The starting design was a nanobody modelled against cellular retinoic acid binding protein 2. Its CDR3 lay between the target's helices and the neighbouring loops and strands, while CDR2 met one of those loops and part of the framework leaned on a helix.

Target sequence: MPDFSGNWKIIRSENFEDLLKVLGVNVMLRKIAVAAASKPAVEIKQEGDTFYIKTSTTVRTTEINFKIGEEFEEQTVDGRPCKSLVKWESENKMVCEQRLLKGEGPKTSWTRELTNDGELVLTMTADDVVCTRVYIRE

Starting nanobody: QVQLQESGGGLVQPGGSLRLSCAASGFISNKYVMSWVRQAPGEGREWVSSIILSNGDTYYADSVKGRFTIARDNVKNTLYLLMDSLKSDDTAVYYCARGYNILYSDSWGQGTQVTVSS

Here is the predicted structure of the unmutated complex.
């Protein structure tokens, strides 16, 4: 069984600013967020299908606790409250669909996948824009 | 749901100073970000400044850096915007806002008018 647990360091990021743009974030705030997201601290604890994920930057800290198949509340990447549901797509990849608690906006989702090379691949999607962020264990 | 109320706006000459206040109706935990956003007539909303309550870090739009200071008084549960060296381009309605991060605000005040003119 793959084990997502660990402290993860980012090594690659693609399209994060474009993702924020489709979410309606103005240019000055996008630049601040991109700079802050260049060195996130990511901690994952996994016990079976139960996960704890903490992501910290200078401008945002998030903590989520979820079980595969059970809805939970979190925030979209731009901070809007949503309901999320995570399912296994494969043994090493989970997929999360999100819906906003209030209002309307771009459709969002994320995936987390462990590769055979020991990388954690996070994708975040808003409408047609896909941001990819890749991590290795510290 | 927190209610936010701005005050301290008014008419001031170029080069003058004002202090805006934002009172919150209830506790605002340190997981939030507080921001000032302004809107000039016929313009969209323009982000001005934010403070990250968990660590106290502050951020400013380039147009106000060195002239404006965002501050929080935890005892009074009040957010401030100290505005120095005011210019006519600073004329706007100033809003106080709260959100979970710097990118999105979930609560907004009614706004206070700042007018800079001779």
């Amino acid at each position: 069984m793959p084990d997502f647990s660990g402290n993860w360091k980012i090594i690659r990021s693609e399209n994060f600013e474009d993702l924020l743009k489709v979410l309606g974030v103005n240019v000055m705030l996008r630049k601040i967020a991109v700079a802050a997201a260049s060195k996130p601290a990511v901690e994952i604890k996994q016990e079976g299908d139960t996960f704890y994920i903490k992501t910290s930057t200078t401008v945002r800290t998030t903590e989520i606790n979820f079980k595969i198949g059970e809805e939970f509340e979190e925030q979209t990447v731009d901070g809007r409250p949503c309901k999320s549901l995570v399912k296994w797509e494969s043994e090493n990849k989970m997929v999360c669909e999100q819906r906003l608690l209030k209002g309307e906006g771009p459709k969002t989702s994320w995936t987390r996948e462990l590769t055979n090379d020991g990388e954690l691949v996070l994708t975040m999607t808003a409408d047609d824009v896909v941001c990819t962020r890749v991590y290795i264990r510290e | 749901q927190v209610q936010l109320q701005e005050s301290g706006g008014g008419l001031v000459q170029p080069g003058g100073s004002l202090r805006l206040s934002c009172a919150a109706s209830g506790f605002i935990s340190n997981k939030y970000v507080m921001s000032w956003v302004r809107q000039a007539p016929g313009e969209g909303r323009e982000w001005v400044s934010s403070i990250i309550l968990s660590n106290g870090d502050t951020y400013y739009a380039d147009s106000v850096k060195g002239r404006f200071t965002i501050a929080r008084d935890n005892v009074k549960n009040t957010l401030y915007l100290l505005m120095d060296s005011l210019k006519s381009d600073d004329t706007a309605v100033y809003y106080c806002a709260r959100g979970y991060n710097i990118l999105y605000s979930d609560s907004w005040g009614q706004g206070t008018q700042v007018t800079v003119s001779s």

All structures and outcomes here were computed, with a prediction rather than an assay deciding each verdict. Numbering is sequential along each chain, not an antibody scheme. Each candidate was built on and compared with the best design so far, which I'll call the template.

The first candidate was N101T, in CDR3, where Asn101 touched target Arg60 and hydrogen-bonded to the backbone of target Asp78. In this binder, the replacement greatly boosted predicted binding and entered the template. Thr101 kept both interactions and added packing against target Asp78 and Gly79, so a compact side chain probably fitted this spot better.

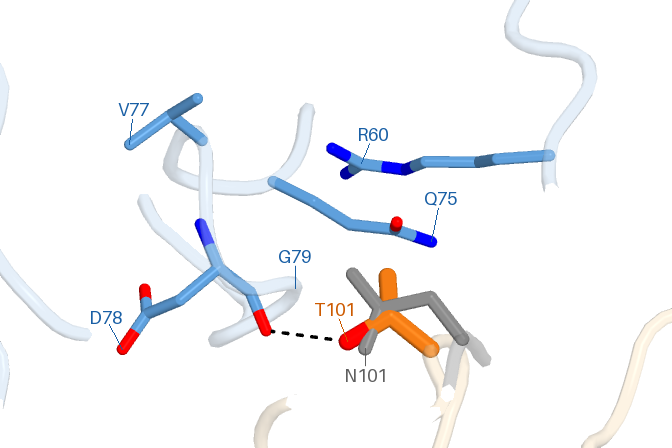
N101T beside target Arg60, Asp78 and Gly79, with the old side chain gray, the new one orange and target residues blue. Throughout, dashed lines are the polar contacts of just the one model drawn; the text follows the consensus of the predictions, so the two can differ.

Next came Y59V/L103S. Tyr59 in CDR2 rested on target Ile32 and Val59, and Leu103 in CDR3 on target Val25, Leu29, Ala33 and Asp78. The pair was a large loss for predicted binding. No reliable pose emerged, plausibly because two mostly hydrophobic contacts were cut back together.

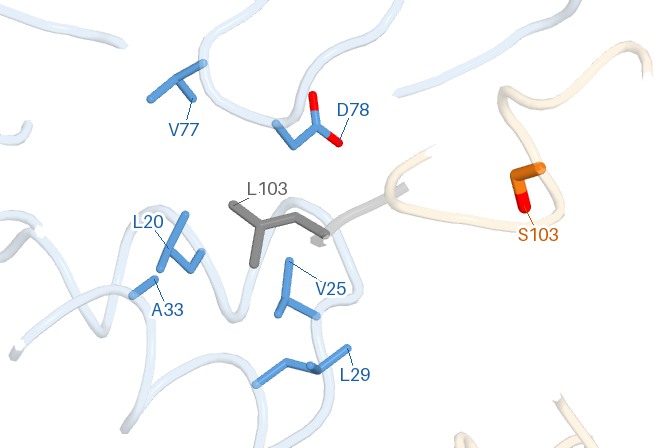
L103S overlaid on the earlier pose, near target Val25, Leu29 and Ala33.

Y59A/Y100T replaced the same CDR2 tyrosine along with CDR3's Tyr100, which lay against target Gln75 and Pro81. According to the structural model, this sharply decreased binding. The binder could not be placed with confidence. Losing two aromatic surfaces was the likely cause, though their shares could not be separated.

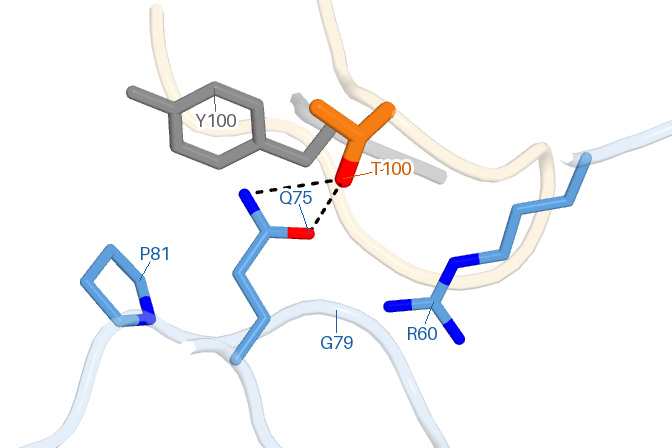
Y100T near target Gln75 and Pro81.

I102E altered a CDR3 isoleucine that touched target Leu29. The change seemed to hurt badly in the prediction. There was no dependable pose to inspect, but a carboxylate would presumably pay heavily for shedding water beside a hydrophobic helix face.

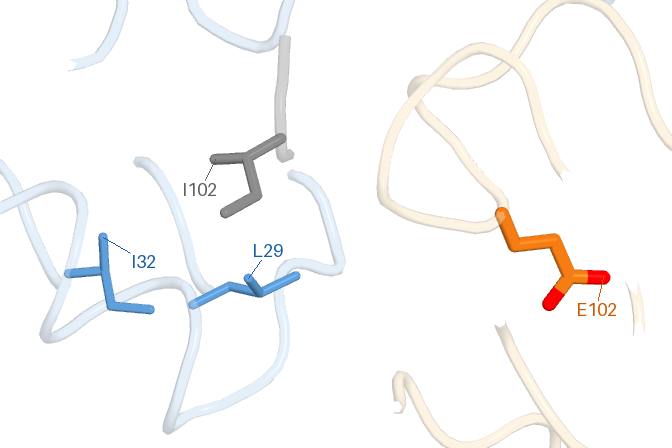
I102E overlaid on the earlier pose, near target Leu29 and Ile32.

I52M changed a CDR2 residue that only grazed target Val59 in this template. With it, the modelled binder held the target about as firmly, and Ile52 stayed. Met52 did settle against target Val59, but binder Asn55 lost its hydrogen bond to the backbone of target Thr58, so the effects may have cancelled.

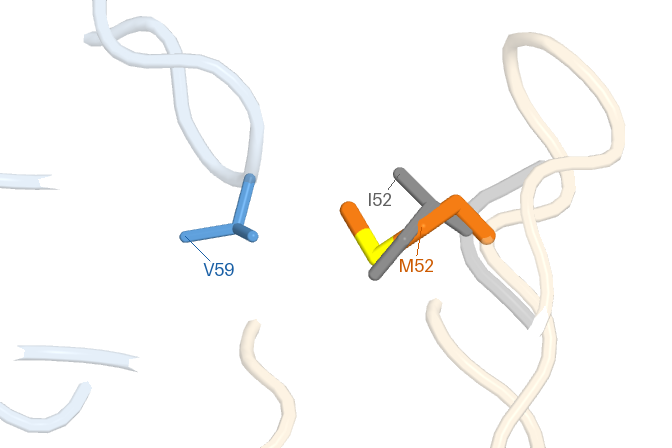
I52M beside target Val59.

L103F put a ring in place of the leucine sitting among target Val25, Leu29, Ala33 and Asp78. The binder ended up binding worse in the model. Phe103 kept those partners and even reached target Leu20, so the contacts alone didn't explain the drop. Perhaps the rigid ring fitted less comfortably.

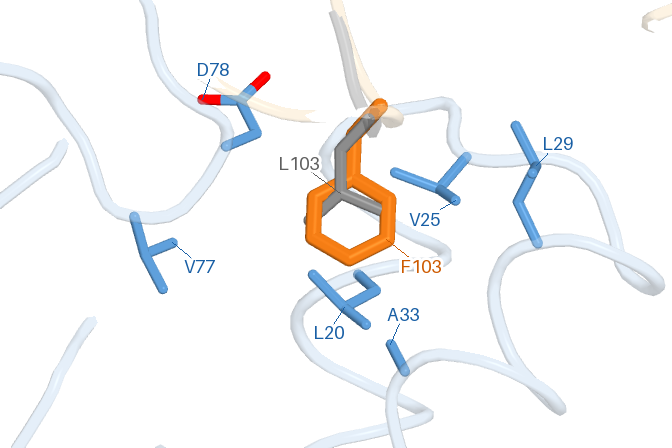
L103F among target Leu20, Val25, Leu29 and Ala33.

Y59V was then tried alone, removing the ring that covered target Ile32 and Val59. In this binder, it reduced predicted binding. The new valine made no consistent contact, probably for lack of reach, although binder Ile52 regained its packing on target Val59. The milder drop compared with Y59V/L103S suggested that L103S had added damage of its own.

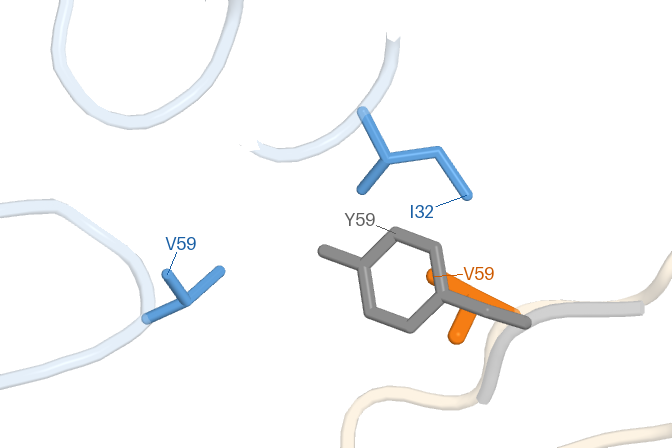
Binder Y59V near target Ile32 and Val59.

Y100Q exchanged the ring on target Gln75 and Pro81 for an amide. It was a loss for computed binding. Gln100 touched and hydrogen-bonded to target Gln75 but gave up Pro81. The new bond apparently could not make up for an aromatic face against proline.

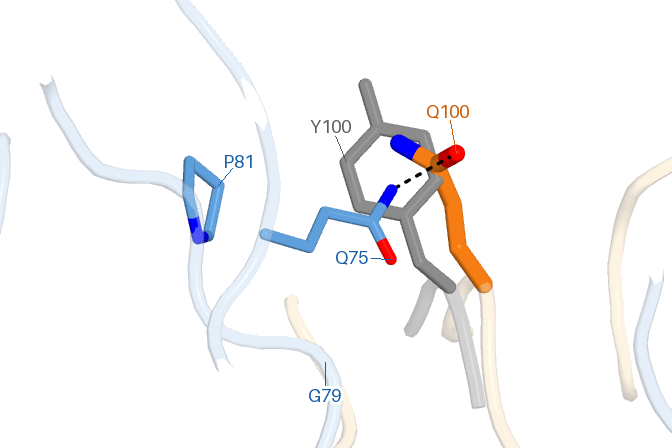
Y100Q beside target Gln75, Gly79 and Pro81.

T101M lengthened the residue tucked against target Arg60, Asp78 and Gly79. According to the model, binding decreased steeply. No trustworthy pose resulted, and methionine was probably too long for the space beside the target's backbone.

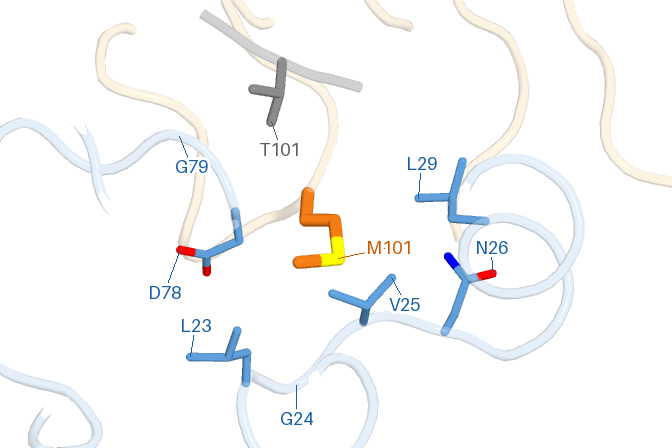
T101M overlaid on the earlier pose, with target Val25, Leu29, Asp78 and Gly79.

S54A/T101S paired a CDR2 serine that had no regular target contact with that same threonine, hydrogen-bonded to the backbone of target Asp78. The change seemed to help predicted binding, and both replacements joined the template. Ala54 made no lasting contact either, while Ser101 kept the hydrogen bond and target Arg60. Elsewhere, binder Ile52, Ile102 and Leu103 picked up target Val59, Ile32 and Leu20, respectively. The loops may have seated better, but neither replacement could be credited alone.

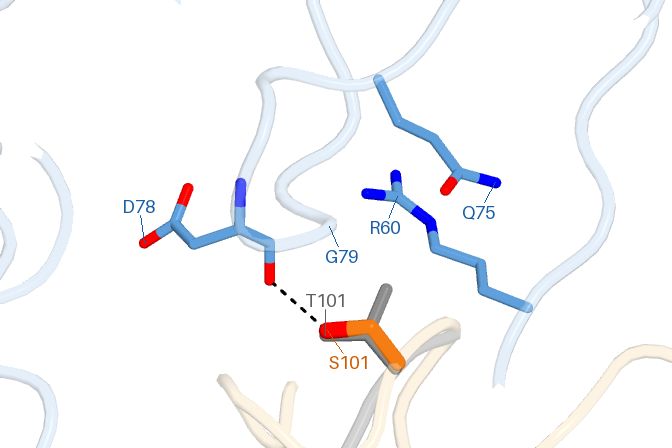
T101S beside target Arg60, Asp78 and Gly79.

Y100N/S101D changed adjacent CDR3 residues, the first on target Gln75 and Pro81, the second on target Arg60 and the Asp78 backbone. With these, the binder was predicted to hold the target far less firmly. Asp101 formed a salt bridge with target Arg60 but lost the backbone hydrogen bond, Asn100 made only glancing contact, and binder Leu103 left target Leu20 and Val25. One charge pair apparently could not repay all that.

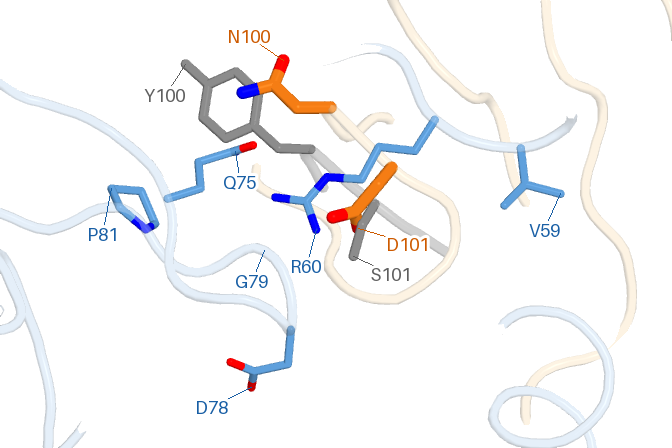
Y100N/S101D near target Arg60, Gln75, Asp78 and Pro81.

I52V/Y100L shortened the isoleucine on target Val59 and replaced the ring on target Gln75 and Pro81. As for this pair, the binder ended up much worse in computed binding. Val52 merely brushed target Thr58 and Val59, and Leu100 only skimmed target Arg60, suggesting that both sites had loosened.

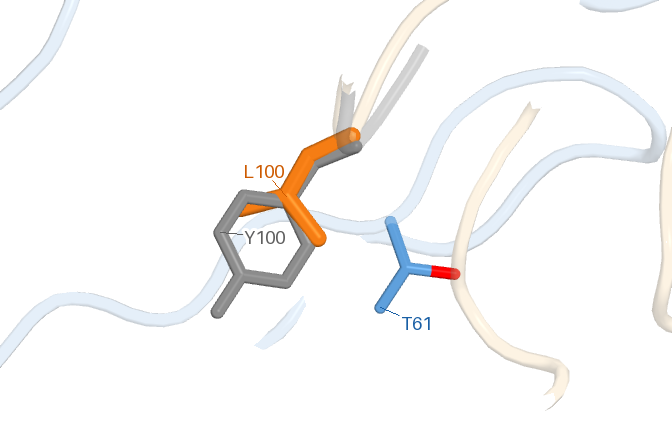
Y100L near target Thr61, with the old binder overlaid on the new pose.

V33S lay in CDR1, where the valine had no persistent contact with the target. In this binder, it boosted predicted binding and was carried forward. Ser33 had no persistent contact either, and binder Ile102 and Leu103 let go of target Ile32 and Leu20, respectively. The contacts didn't explain the gain, though an indirect effect on loop shape was possible.

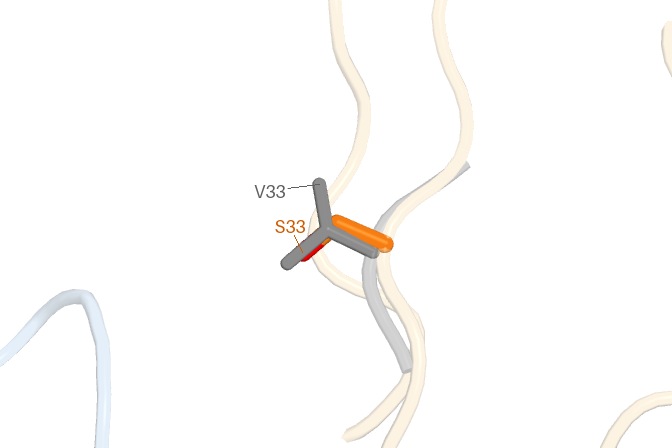
V33S, with no target residue close enough to draw.

I52A/D57Q changed two CDR2 residues, Ile52 resting on target Val59 and Asp57 just reaching target Thr58. The combination was a loss for predicted binding. Ala52 scarcely met target Val59, and Gln57 found no stable partner. Reduced hydrophobic packing was a reasonable guess, but D57Q could also have contributed.

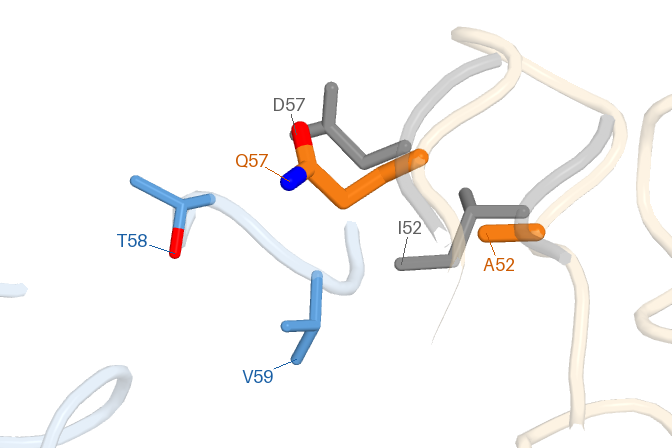
I52A/D57Q beside target Thr58 and Val59.

S101K replaced the serine that touched target Arg60 and bonded to the Asp78 backbone. According to the structural model, it greatly decreased binding. The pose was too uncertain to read. Lysine probably shared methionine's size problem while adding a positive charge beside the target's arginine.

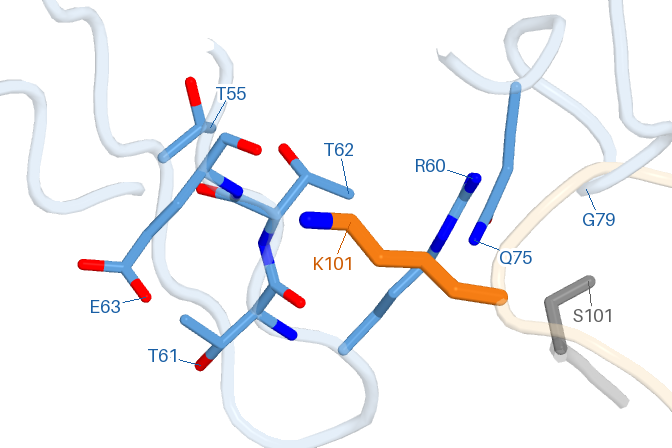
S101K overlaid on the earlier pose, near target Arg60, Glu63 and Gln75.

Y59I put a branched aliphatic side chain where tyrosine spanned target Ile32 and Val59. The change seemed to hurt modelled binding. Ile59 retained target Val59 but not Ile32, so hydrophobicity without the ring's reach was apparently insufficient.

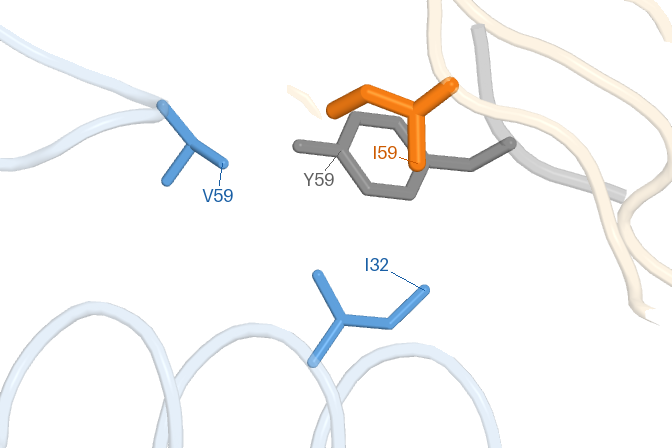
Binder Y59I near target Ile32 and Val59.

I52V/L103V trimmed a carbon each from the residue on target Val59 and the one among target Val25, Leu29, Ala33 and Asp78. With both, the modelled binder held the target less firmly. Val52 kept its partner and binder Ile102 gained target Ile32 and Val59, but Val103 lost target Leu29 and Ala33. That pointed toward position 103 without isolating it.

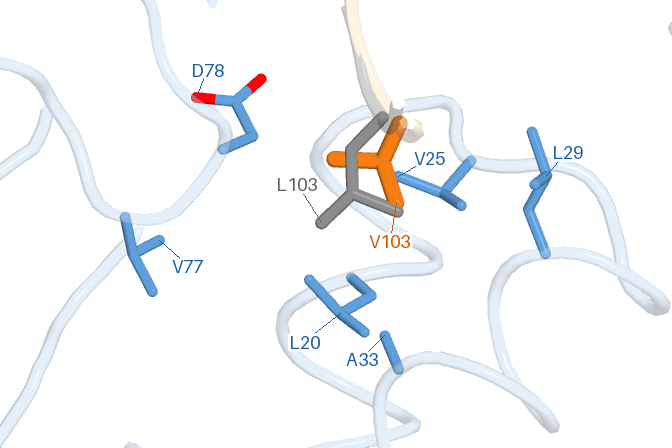
L103V among target Val25, Leu29, Ala33 and Asp78.

Y100L/L103V combined the same shortening of Leu103 with replacement of the tyrosine on target Gln75 and Pro81. Here the binder ended up binding far worse in the prediction. Val103 again missed target Leu29 and Ala33, while Leu100 still touched both of tyrosine's partners. The steeper fall than with I52V/L103V suggested that leucine was a poor substitute for the ring even when it reached the same residues.

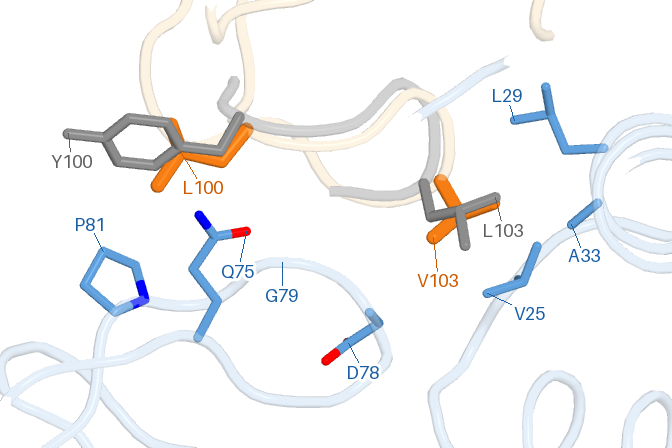
Y100L/L103V with target Val25, Leu29, Ala33, Gln75 and Pro81.

The best design overall was the template carrying V33S/S54A/N101S relative to the start. Its predicted binding was far better than the starting design's, and its interface was modelled with confidence.

Final nanobody: QVQLQESGGGLVQPGGSLRLSCAASGFISNKYSMSWVRQAPGEGREWVSSIILANGDTYYADSVKGRFTIARDNVKNTLYLLMDSLKSDDTAVYYCARGYSILYSDSWGQGTQVTVSS

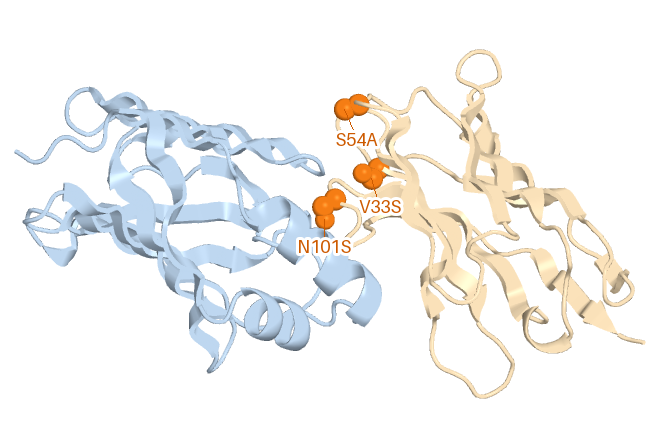
The whole final complex, with the target pale blue, the binder pale orange and the side chains that differ from the start as orange spheres.

For this target, the predictions favored a CDR3 with tyrosine at 100 against target Gln75 and Pro81, and a small serine or threonine at 101 hydrogen-bonding to the backbone of target Asp78. Beside these, they favored isoleucine at 102 on target Leu29 and leucine at 103 among target Val25, Leu29 and Ala33. In CDR2, Tyr59 did best spanning target Ile32 and Val59, and position 52 accepted isoleucine or methionine. Framework Trp47 also lay on target Met28, Leu29 and Ile32, but was never varied. The predictions argued against long or charged residues at 101, glutamate at 102, a larger or smaller side chain at 103, and giving up either Tyr59 or Tyr100, even where a replacement offered a new hydrogen bond or salt bridge.